# A minibinder at the tryptophan loop of a DUF5615 protein

A single tryptophan sits in a loop of this target, a bacterial DUF5615 domain-containing protein. It belongs to a site that mixes hydrophobic side chains with arginines and acidic residues, and a 70-residue minibinder lays its second and third helices across that surface. All structures here are computer models, and all binding outcomes are predictions drawn from them, not measurements.

Target sequence: MRILLDENFPVDFAKLLVGDEVTTLHVHNLGWSGIKNGELLRRASRVCEVFVTLDRNLEFQQNTKVLPFGVVVLCARSNRIADLTPYIHSLLEAANRVAPGQIETVRV

Starting binder: QSEEEEKKKLQEAVKKISEFKKKYPDNKRDGKVLTFLLEEAVEQEDEEKRIRILETILQLIKKIAKRLNQ

Structure prediction before any mutation:
């Protein structure tokens, strides 16, 4: 399973998302920083099964039901590593569960 | 130096993708992802971003191959 992290995550957070069948990509490492959500989601469809974001408004701005991948929205207090690490287990569980066109919201 | 490093990484990425497709011909989705990322790197005008994409390709190949050899 390939996960793509949105640009608002620290790049080093990708290294913490480990699992037997998990590969994590980050928007920054693909040269996609600053690309708007419509185009970003089109590119994401080429590289991932799951897109992970901090943007709680994504589904109100984009037609997520037609996406060929699942979306996980992380409701974290900030994008600092210390505020993200409590979510790792729930994030990975949601990523394994979410189907294409579906959204899973993760709260601690 | 920067140009020489980029040339070396591009040549390595092309070689590793070719080797991956020959070794794992039935893994077409991962092959398509790697080819797409190579195309993105070739079209990237910013040298630092291009190197990041090439490094990502090489790391991704290693991770996929490790999983497939498990």
């Amino acid at each position: 399973m390939r996960i793509l992290l949105d640009e608002n995550f620290p790049v080093d957070f990708a290294k913490l998302l480990v699992g037997d069948e998990v590969t994590t990509l980050h928007v920054h490492n693909l040269g996609w920083s600053g690309i708007k959500n419509g185009e970003l989601l089109r590119r994401a469809s080429r590289v991932c099964e799951v897109f992970v974001t901090l943007d709680r408004n994504l589904e109100f701005q984009q037609n997520t039901k037609v996406l060929p991948f699942g979306v996980v929205v992380l409701c974290a207090r900030s994008n600092r590593i210390a505020d993200l690490t409590p979510y790792i287990h729930s994030l990975l569980e949601a990523a394994n569960r979410v189907a294409p066109g579906q959204i899973e919201t993760v709260r601690v | 130096q920067s140009e020489e490093e980029e040339k070396k990484k591009l040549q390595e990425a092309v070689k590793k993708i070719s080797e991956f497709k020959k070794k794992y011909p039935d893994n077409k989705r991962d092959g398509k992802v790697l080819t797409f990322l190579l195309e993105e790197a070739v079209e990237q005008e910013d040298e630092e971003k291009r190197i990041r994409i090439l490094e990502t390709i090489l790391q991704l190949i290693k991770k996929i191959a490790k999983r497939l050899n498990q």

Each round makes one substitution in the working design, meaning the best binder so far, and is judged against that design.

## The Trp32 loop and the neighboring helix

Round 1 makes K49Q in binder helix 3, where Lys49 rests against the target's Gly31. If this substitution is introduced, binding is predicted to weaken, so the starting design stays. Gln49 only grazes Gly31, and the binder's Arg52 loses its hydrogen bond to the backbone of target His28. Lysine has a long hydrocarbon stem beneath its charge, which may lie along this loop better than the shorter glutamine can.

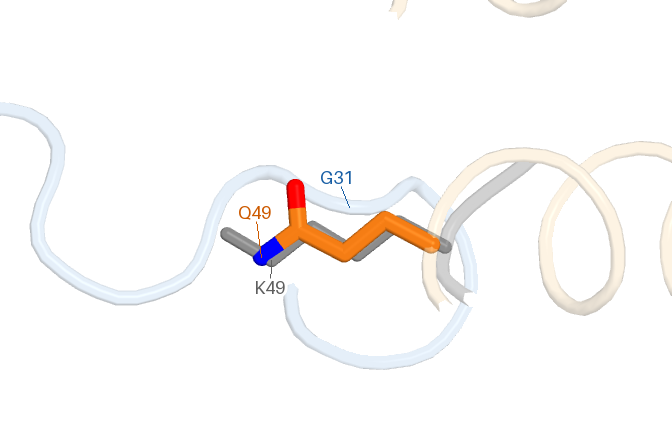
K49Q beside target Gly31, with the old side chain in gray, the new one in orange and the target in blue. In every panel, a dashed line is a polar contact in that particular model; the text counts only contacts that most of the models share.

Round 2 makes F36A in helix 2. The binder's Phe36 nestles among the target's Trp32, Arg46 and Val47. With alanine present, modeled binding appears greatly diminished, and Phe36 stays. The variant cannot be placed reliably on the target, so there are no new contacts to read. Removing the ring probably empties a hydrophobic space between the target's loop and helix.

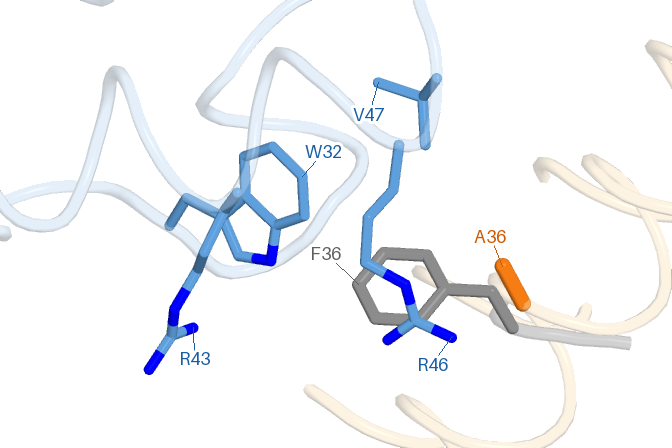
F36A with target Trp32, Arg43, Arg46 and Val47.

Round 3 makes E40F, one turn along helix 2. The binder's Glu40 hydrogen bonds to target Trp32 and forms a salt bridge with target Arg43. The computational screen predicts much weaker binding, and the substitution is dropped. Phe40 leans on the same residues but can form neither polar interaction. Elsewhere, binder Arg29 and Leu60 gain packing against target Arg2 and Leu25, while binder Lys49 loses its Gly31 contact and Arg52 its backbone hydrogen bond. Added packing seems a poor trade for well-matched polar partners.

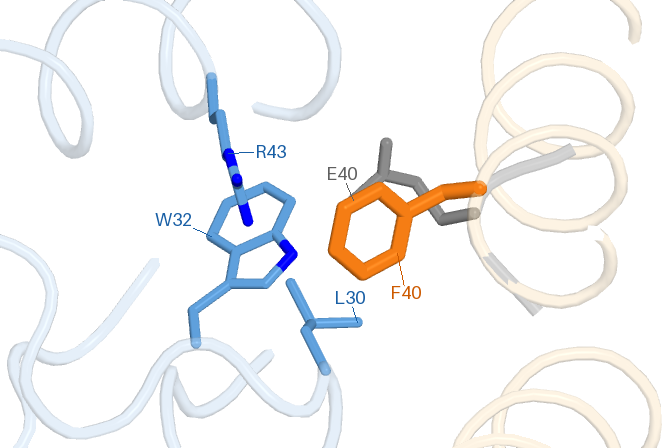
E40F with target Leu30, Trp32 and Arg43.

Round 4 makes L37R in helix 2, replacing a leucine that touches the target's Val47. If arginine is introduced here, binding is expected to weaken sharply, so Leu37 remains. No dependable bound arrangement emerges. A likely cause is the cost of pushing a charge, which prefers water, into a hydrophobic part of the interface.

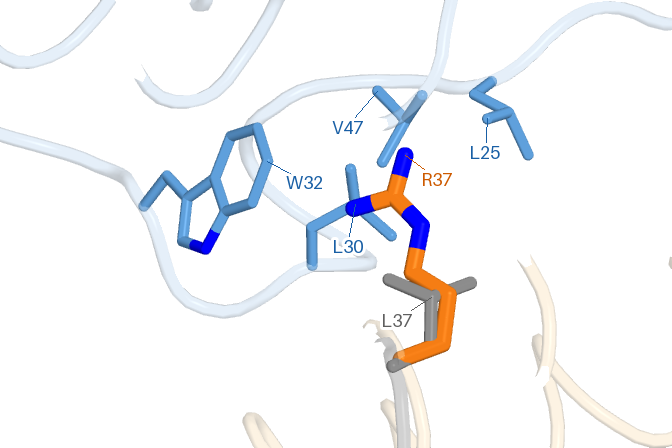
L37R laid onto the earlier design's pose, with target Leu25, Leu30, Trp32 and Val47.

## Around Arg2 and His28, and out to helix 1

Round 5 makes D30S in helix 2. The binder's Asp30 forms a salt bridge with Arg2, on a strand of the target. In the presence of serine, predicted binding appears diminished, and Asp30 is retained. Ser30 makes only marginal contact with Arg2. Serine is polar but neutral, so the loss of charge pairing is the simplest explanation.

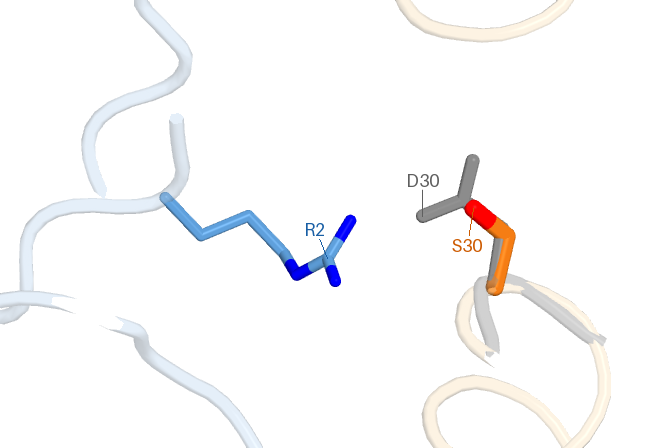
D30S beside target Arg2.

Round 6 makes K7E in helix 1, where the binder's Lys7 has no lasting contact with the target. The screen predicts essentially unchanged binding, and the working design keeps its lysine. Glu7 finds no steady partner either, which suggests that this position is too remote for even a charge reversal to matter.

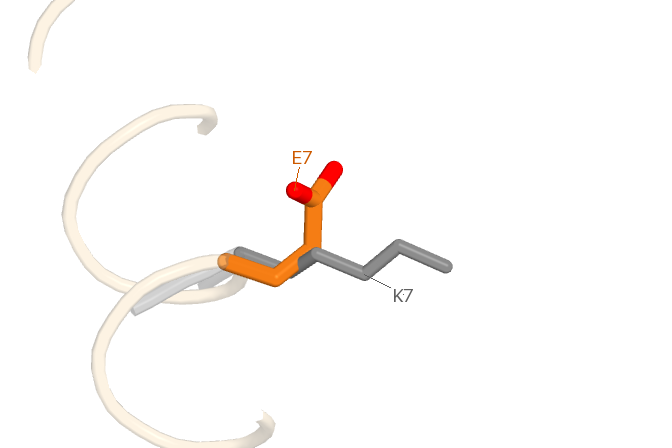
K7E, with no target residue near enough to be drawn.

Round 7 makes D30M, again replacing the helix 2 aspartate that pairs with target Arg2. If methionine goes in, binding is predicted to fall steeply, so it is not adopted. The model settles on no trustworthy placement for this variant. Like serine, methionine gives up the negative charge, and its greasy bulk beside an arginine may explain the larger penalty.

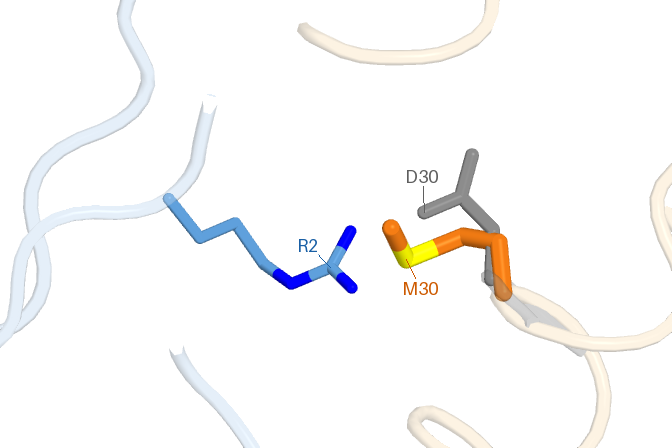
D30M overlaid on the earlier design's pose, beside target Arg2.

Round 8 makes R52Q in helix 3. The binder's Arg52 lies against target His28 and Asn29 and hydrogen bonds to the His28 backbone. With glutamine present, computed binding appears reduced, and Arg52 stays. Gln52 still touches Asn29 but no longer engages His28. Glutamine can also donate hydrogen bonds, so what it lacks may be reach.

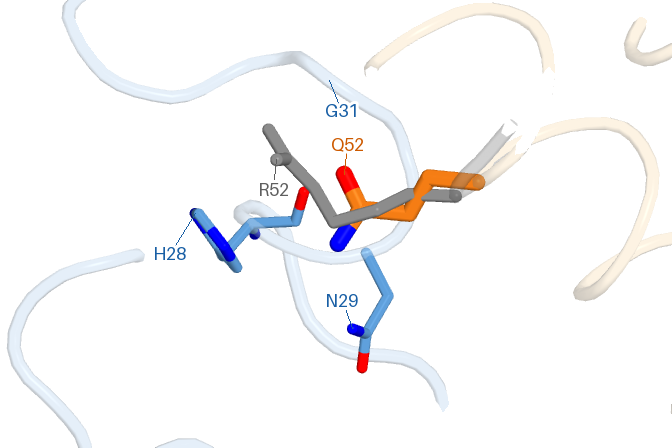
R52Q with target His28, Asn29 and Gly31.

Round 9 makes R29S in helix 2. The binder's Arg29 forms a salt bridge with target Glu49 and also sits near the positive charge of target Arg2. In the screen, this substitution is predicted to strengthen binding greatly, and it enters the working design. Ser29 hydrogen bonds to Arg2, and the binder's Leu60 picks up contact with target Leu25. Replacing a repulsion with a hydrogen bond apparently outweighs the lost salt bridge. A charged residue has to be judged against all its neighbors, including those it repels.

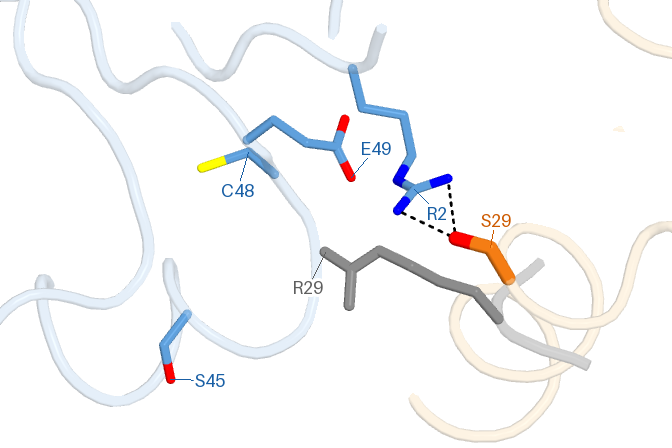
R29S with target Arg2, Ser45, Cys48 and Glu49.

## The helix 2 face and its surroundings

Round 10 makes E40K in the design that now carries Ser29. The binder's Glu40 still bonds with target Trp32 and Arg43. If lysine is introduced, binding is expected to weaken, and the glutamate is kept. Lys40 touches Arg43, bringing like charges together, and the hydrogen bond to Trp32 is gone. Taken with E40F, this suggests a need for an acidic group that can both accept a hydrogen bond from tryptophan and pair with arginine.

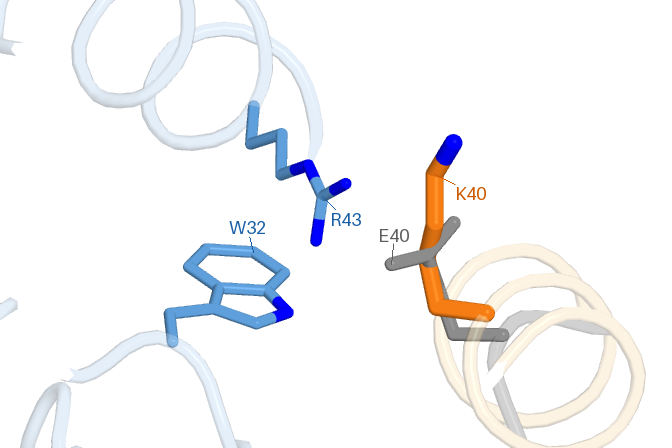
E40K with target Trp32 and Arg43.

Round 11 makes E6A in helix 1, at a glutamate with no consistent target contact. In its presence, modeled binding appears unaffected, and the substitution is not carried forward. Ala6 also stays clear of the target. The binder's Arg52 gains a further hydrogen bond to target His28, but nothing in the contacts links that to this distant change.

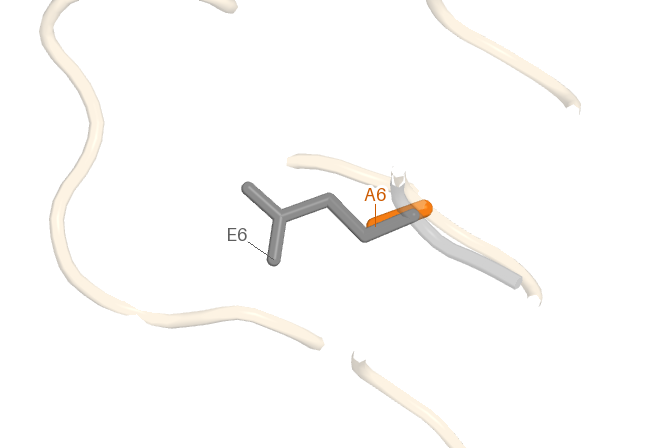
E6A, with no target residue within drawing range.

Round 12 makes L37M in helix 2. In the current working design, Leu37 rests on the target's Leu30. The screen predicts about the same binding, so leucine stays. Met37 keeps the Leu30 contact, while binder Arg52 adds a hydrogen bond to target His28 and binder Thr56 settles against target Asn29, without evident benefit. Set beside L37R, this implies that the position tolerates a new shape if the side chain remains hydrophobic.

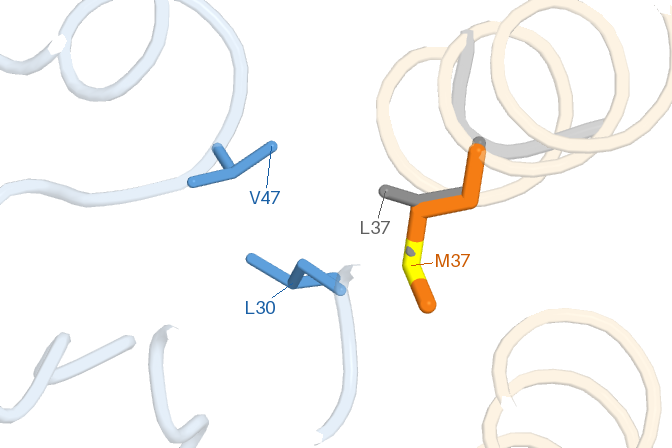
L37M with target Leu30 and Val47.

Round 13 makes S29Q, replacing the helix 2 serine that hydrogen bonds to target Arg2. If glutamine takes its place, binding is predicted to decline, and Ser29 is retained. Gln29 scarcely meets Arg2, and the hydrogen bond disappears. Both residues are neutral and polar, so serine's advantage probably comes from a short side chain that puts its hydroxyl at a suitable distance.

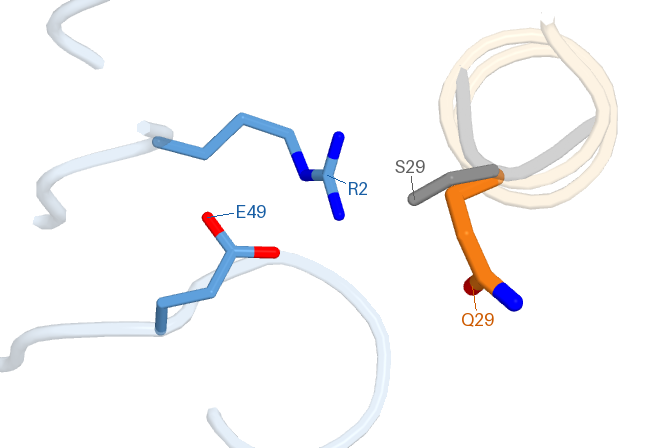
S29Q with target Arg2 and Glu49.

Round 14 makes F36L, returning to the helix 2 ring that contacts target Trp32, Arg46 and Val47. With leucine present, computed binding appears diminished, so phenylalanine stays. Leu36 holds on to Arg46 alone, and the binder's Glu40 loses its salt bridge with target Arg43. Hydrophobic character by itself seems insufficient here, since leucine does not span the surface that the broad ring covers.

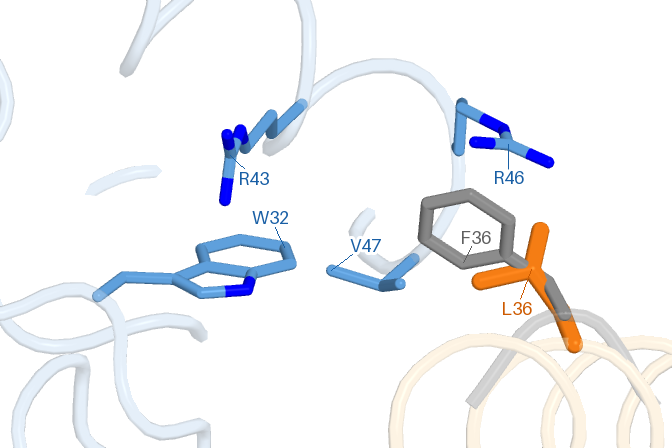
F36L among target Trp32, Arg43, Arg46 and Val47.

Round 15 makes F36T, putting a small polar residue in place of the same ring between target Trp32, Arg46 and Val47. The screen predicts a large loss of binding, and the working design is unchanged. Thr36 touches only Arg46, which also gains salt bridges with the binder's Glu39 and Glu40. These evidently cannot make up for the ring. Alanine and threonine both cost more than leucine, consistent with a need for a large nonpolar surface.

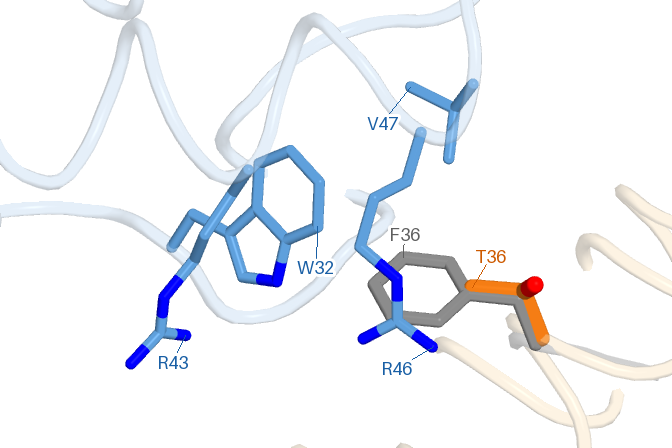
F36T among target Trp32, Arg43, Arg46 and Val47.

## Helix 3 along His28 and the target strand

Round 16 makes R52A. In the working design, Arg52 lies against target His28 and hydrogen bonds to its backbone. If alanine is introduced, binding is expected to weaken, so arginine remains. Ala52 just brushes target Asn29, and a new hydrogen bond from binder Lys63 to the backbone of target Val22 does not compensate. As with glutamine, the likely problem is a side chain too short to reach His28.

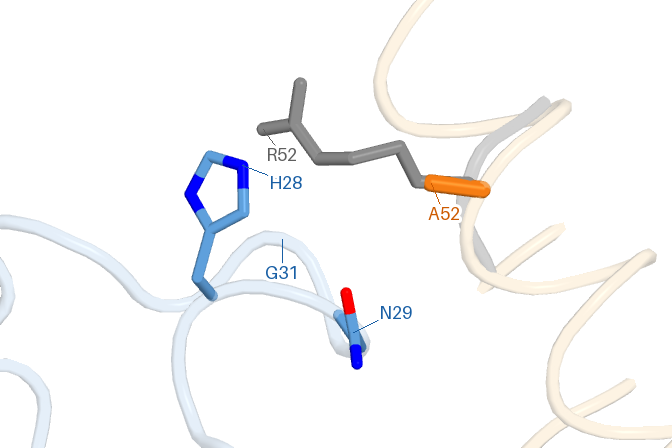
R52A with target His28, Asn29 and Gly31.

Round 17 makes L60M in helix 3, where Leu60 contacts Leu25 on a target strand. In the presence of methionine, predicted binding appears enhanced, and the substitution joins the working design. Met60 covers both Thr23 and Leu25 of the target. New hydrogen bonds also link binder Arg52 to target His28, the backbone of binder Ile53 to that of target Asn29, and binder Arg67 to the backbone of target Asp20. The flexible, unbranched side chain may let the whole helix seat more closely.

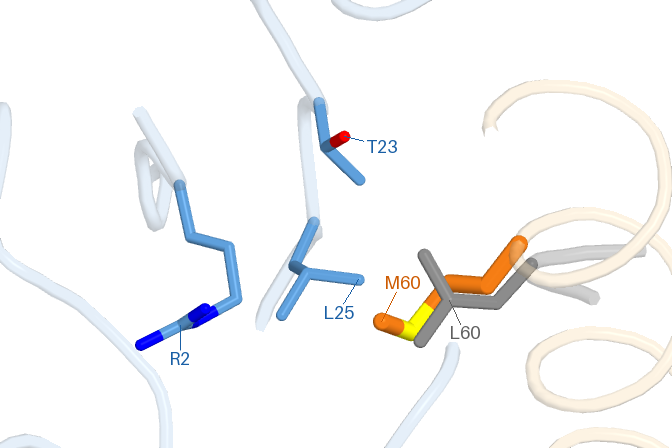
L60M with target Arg2, Thr23 and Leu25.

## The interface as a whole

The best design carries R29S and L60M. It is predicted to bind far better than the starting binder, and its interface is modeled with confidence.

Final binder: QSEEEEKKKLQEAVKKISEFKKKYPDNKSDGKVLTFLLEEAVEQEDEEKRIRILETILQMIKKIAKRLNQ

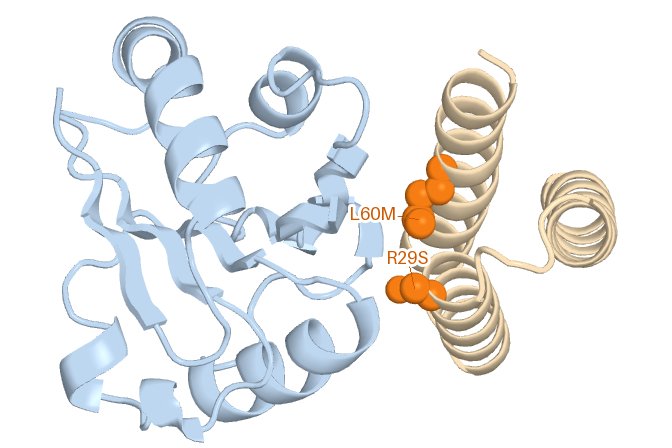
The final complex, with the target in pale blue, the binder in pale orange and the side chains changed by R29S and L60M as orange spheres.

The predictions favor a hydrophobic center on binder helix 2. Position 36 does best with an aromatic ring spanning target Trp32, Arg46 and Val47, and smaller side chains fare worse. Position 37 accepts leucine or methionine but not arginine. On either side, acidic residues at binder positions 30 and 40 pair with target Arg2 and Arg43, and removing either charge lowers predicted binding. Position 29 favors a small, neutral hydrogen-bonding residue, serine, over a longer amide or a positive charge beside Arg2.

On helix 3, the predictions favor reach: lysine at 49 for target Gly31, arginine at 52 for His28, and methionine at 60 for Thr23 and Leu25. Shorter side chains at 49 and 52 are best avoided. The binder's Val33, Ile53, Thr56 and Arg67 also contact the target, but their preferences are untested, while the positions tried in helix 1 make little difference. Overall, the models favor a binder that keeps its ring against the tryptophan, meets Arg2 and Arg43 with acids, and holds its own positive charges away from those arginines and the hydrophobic center.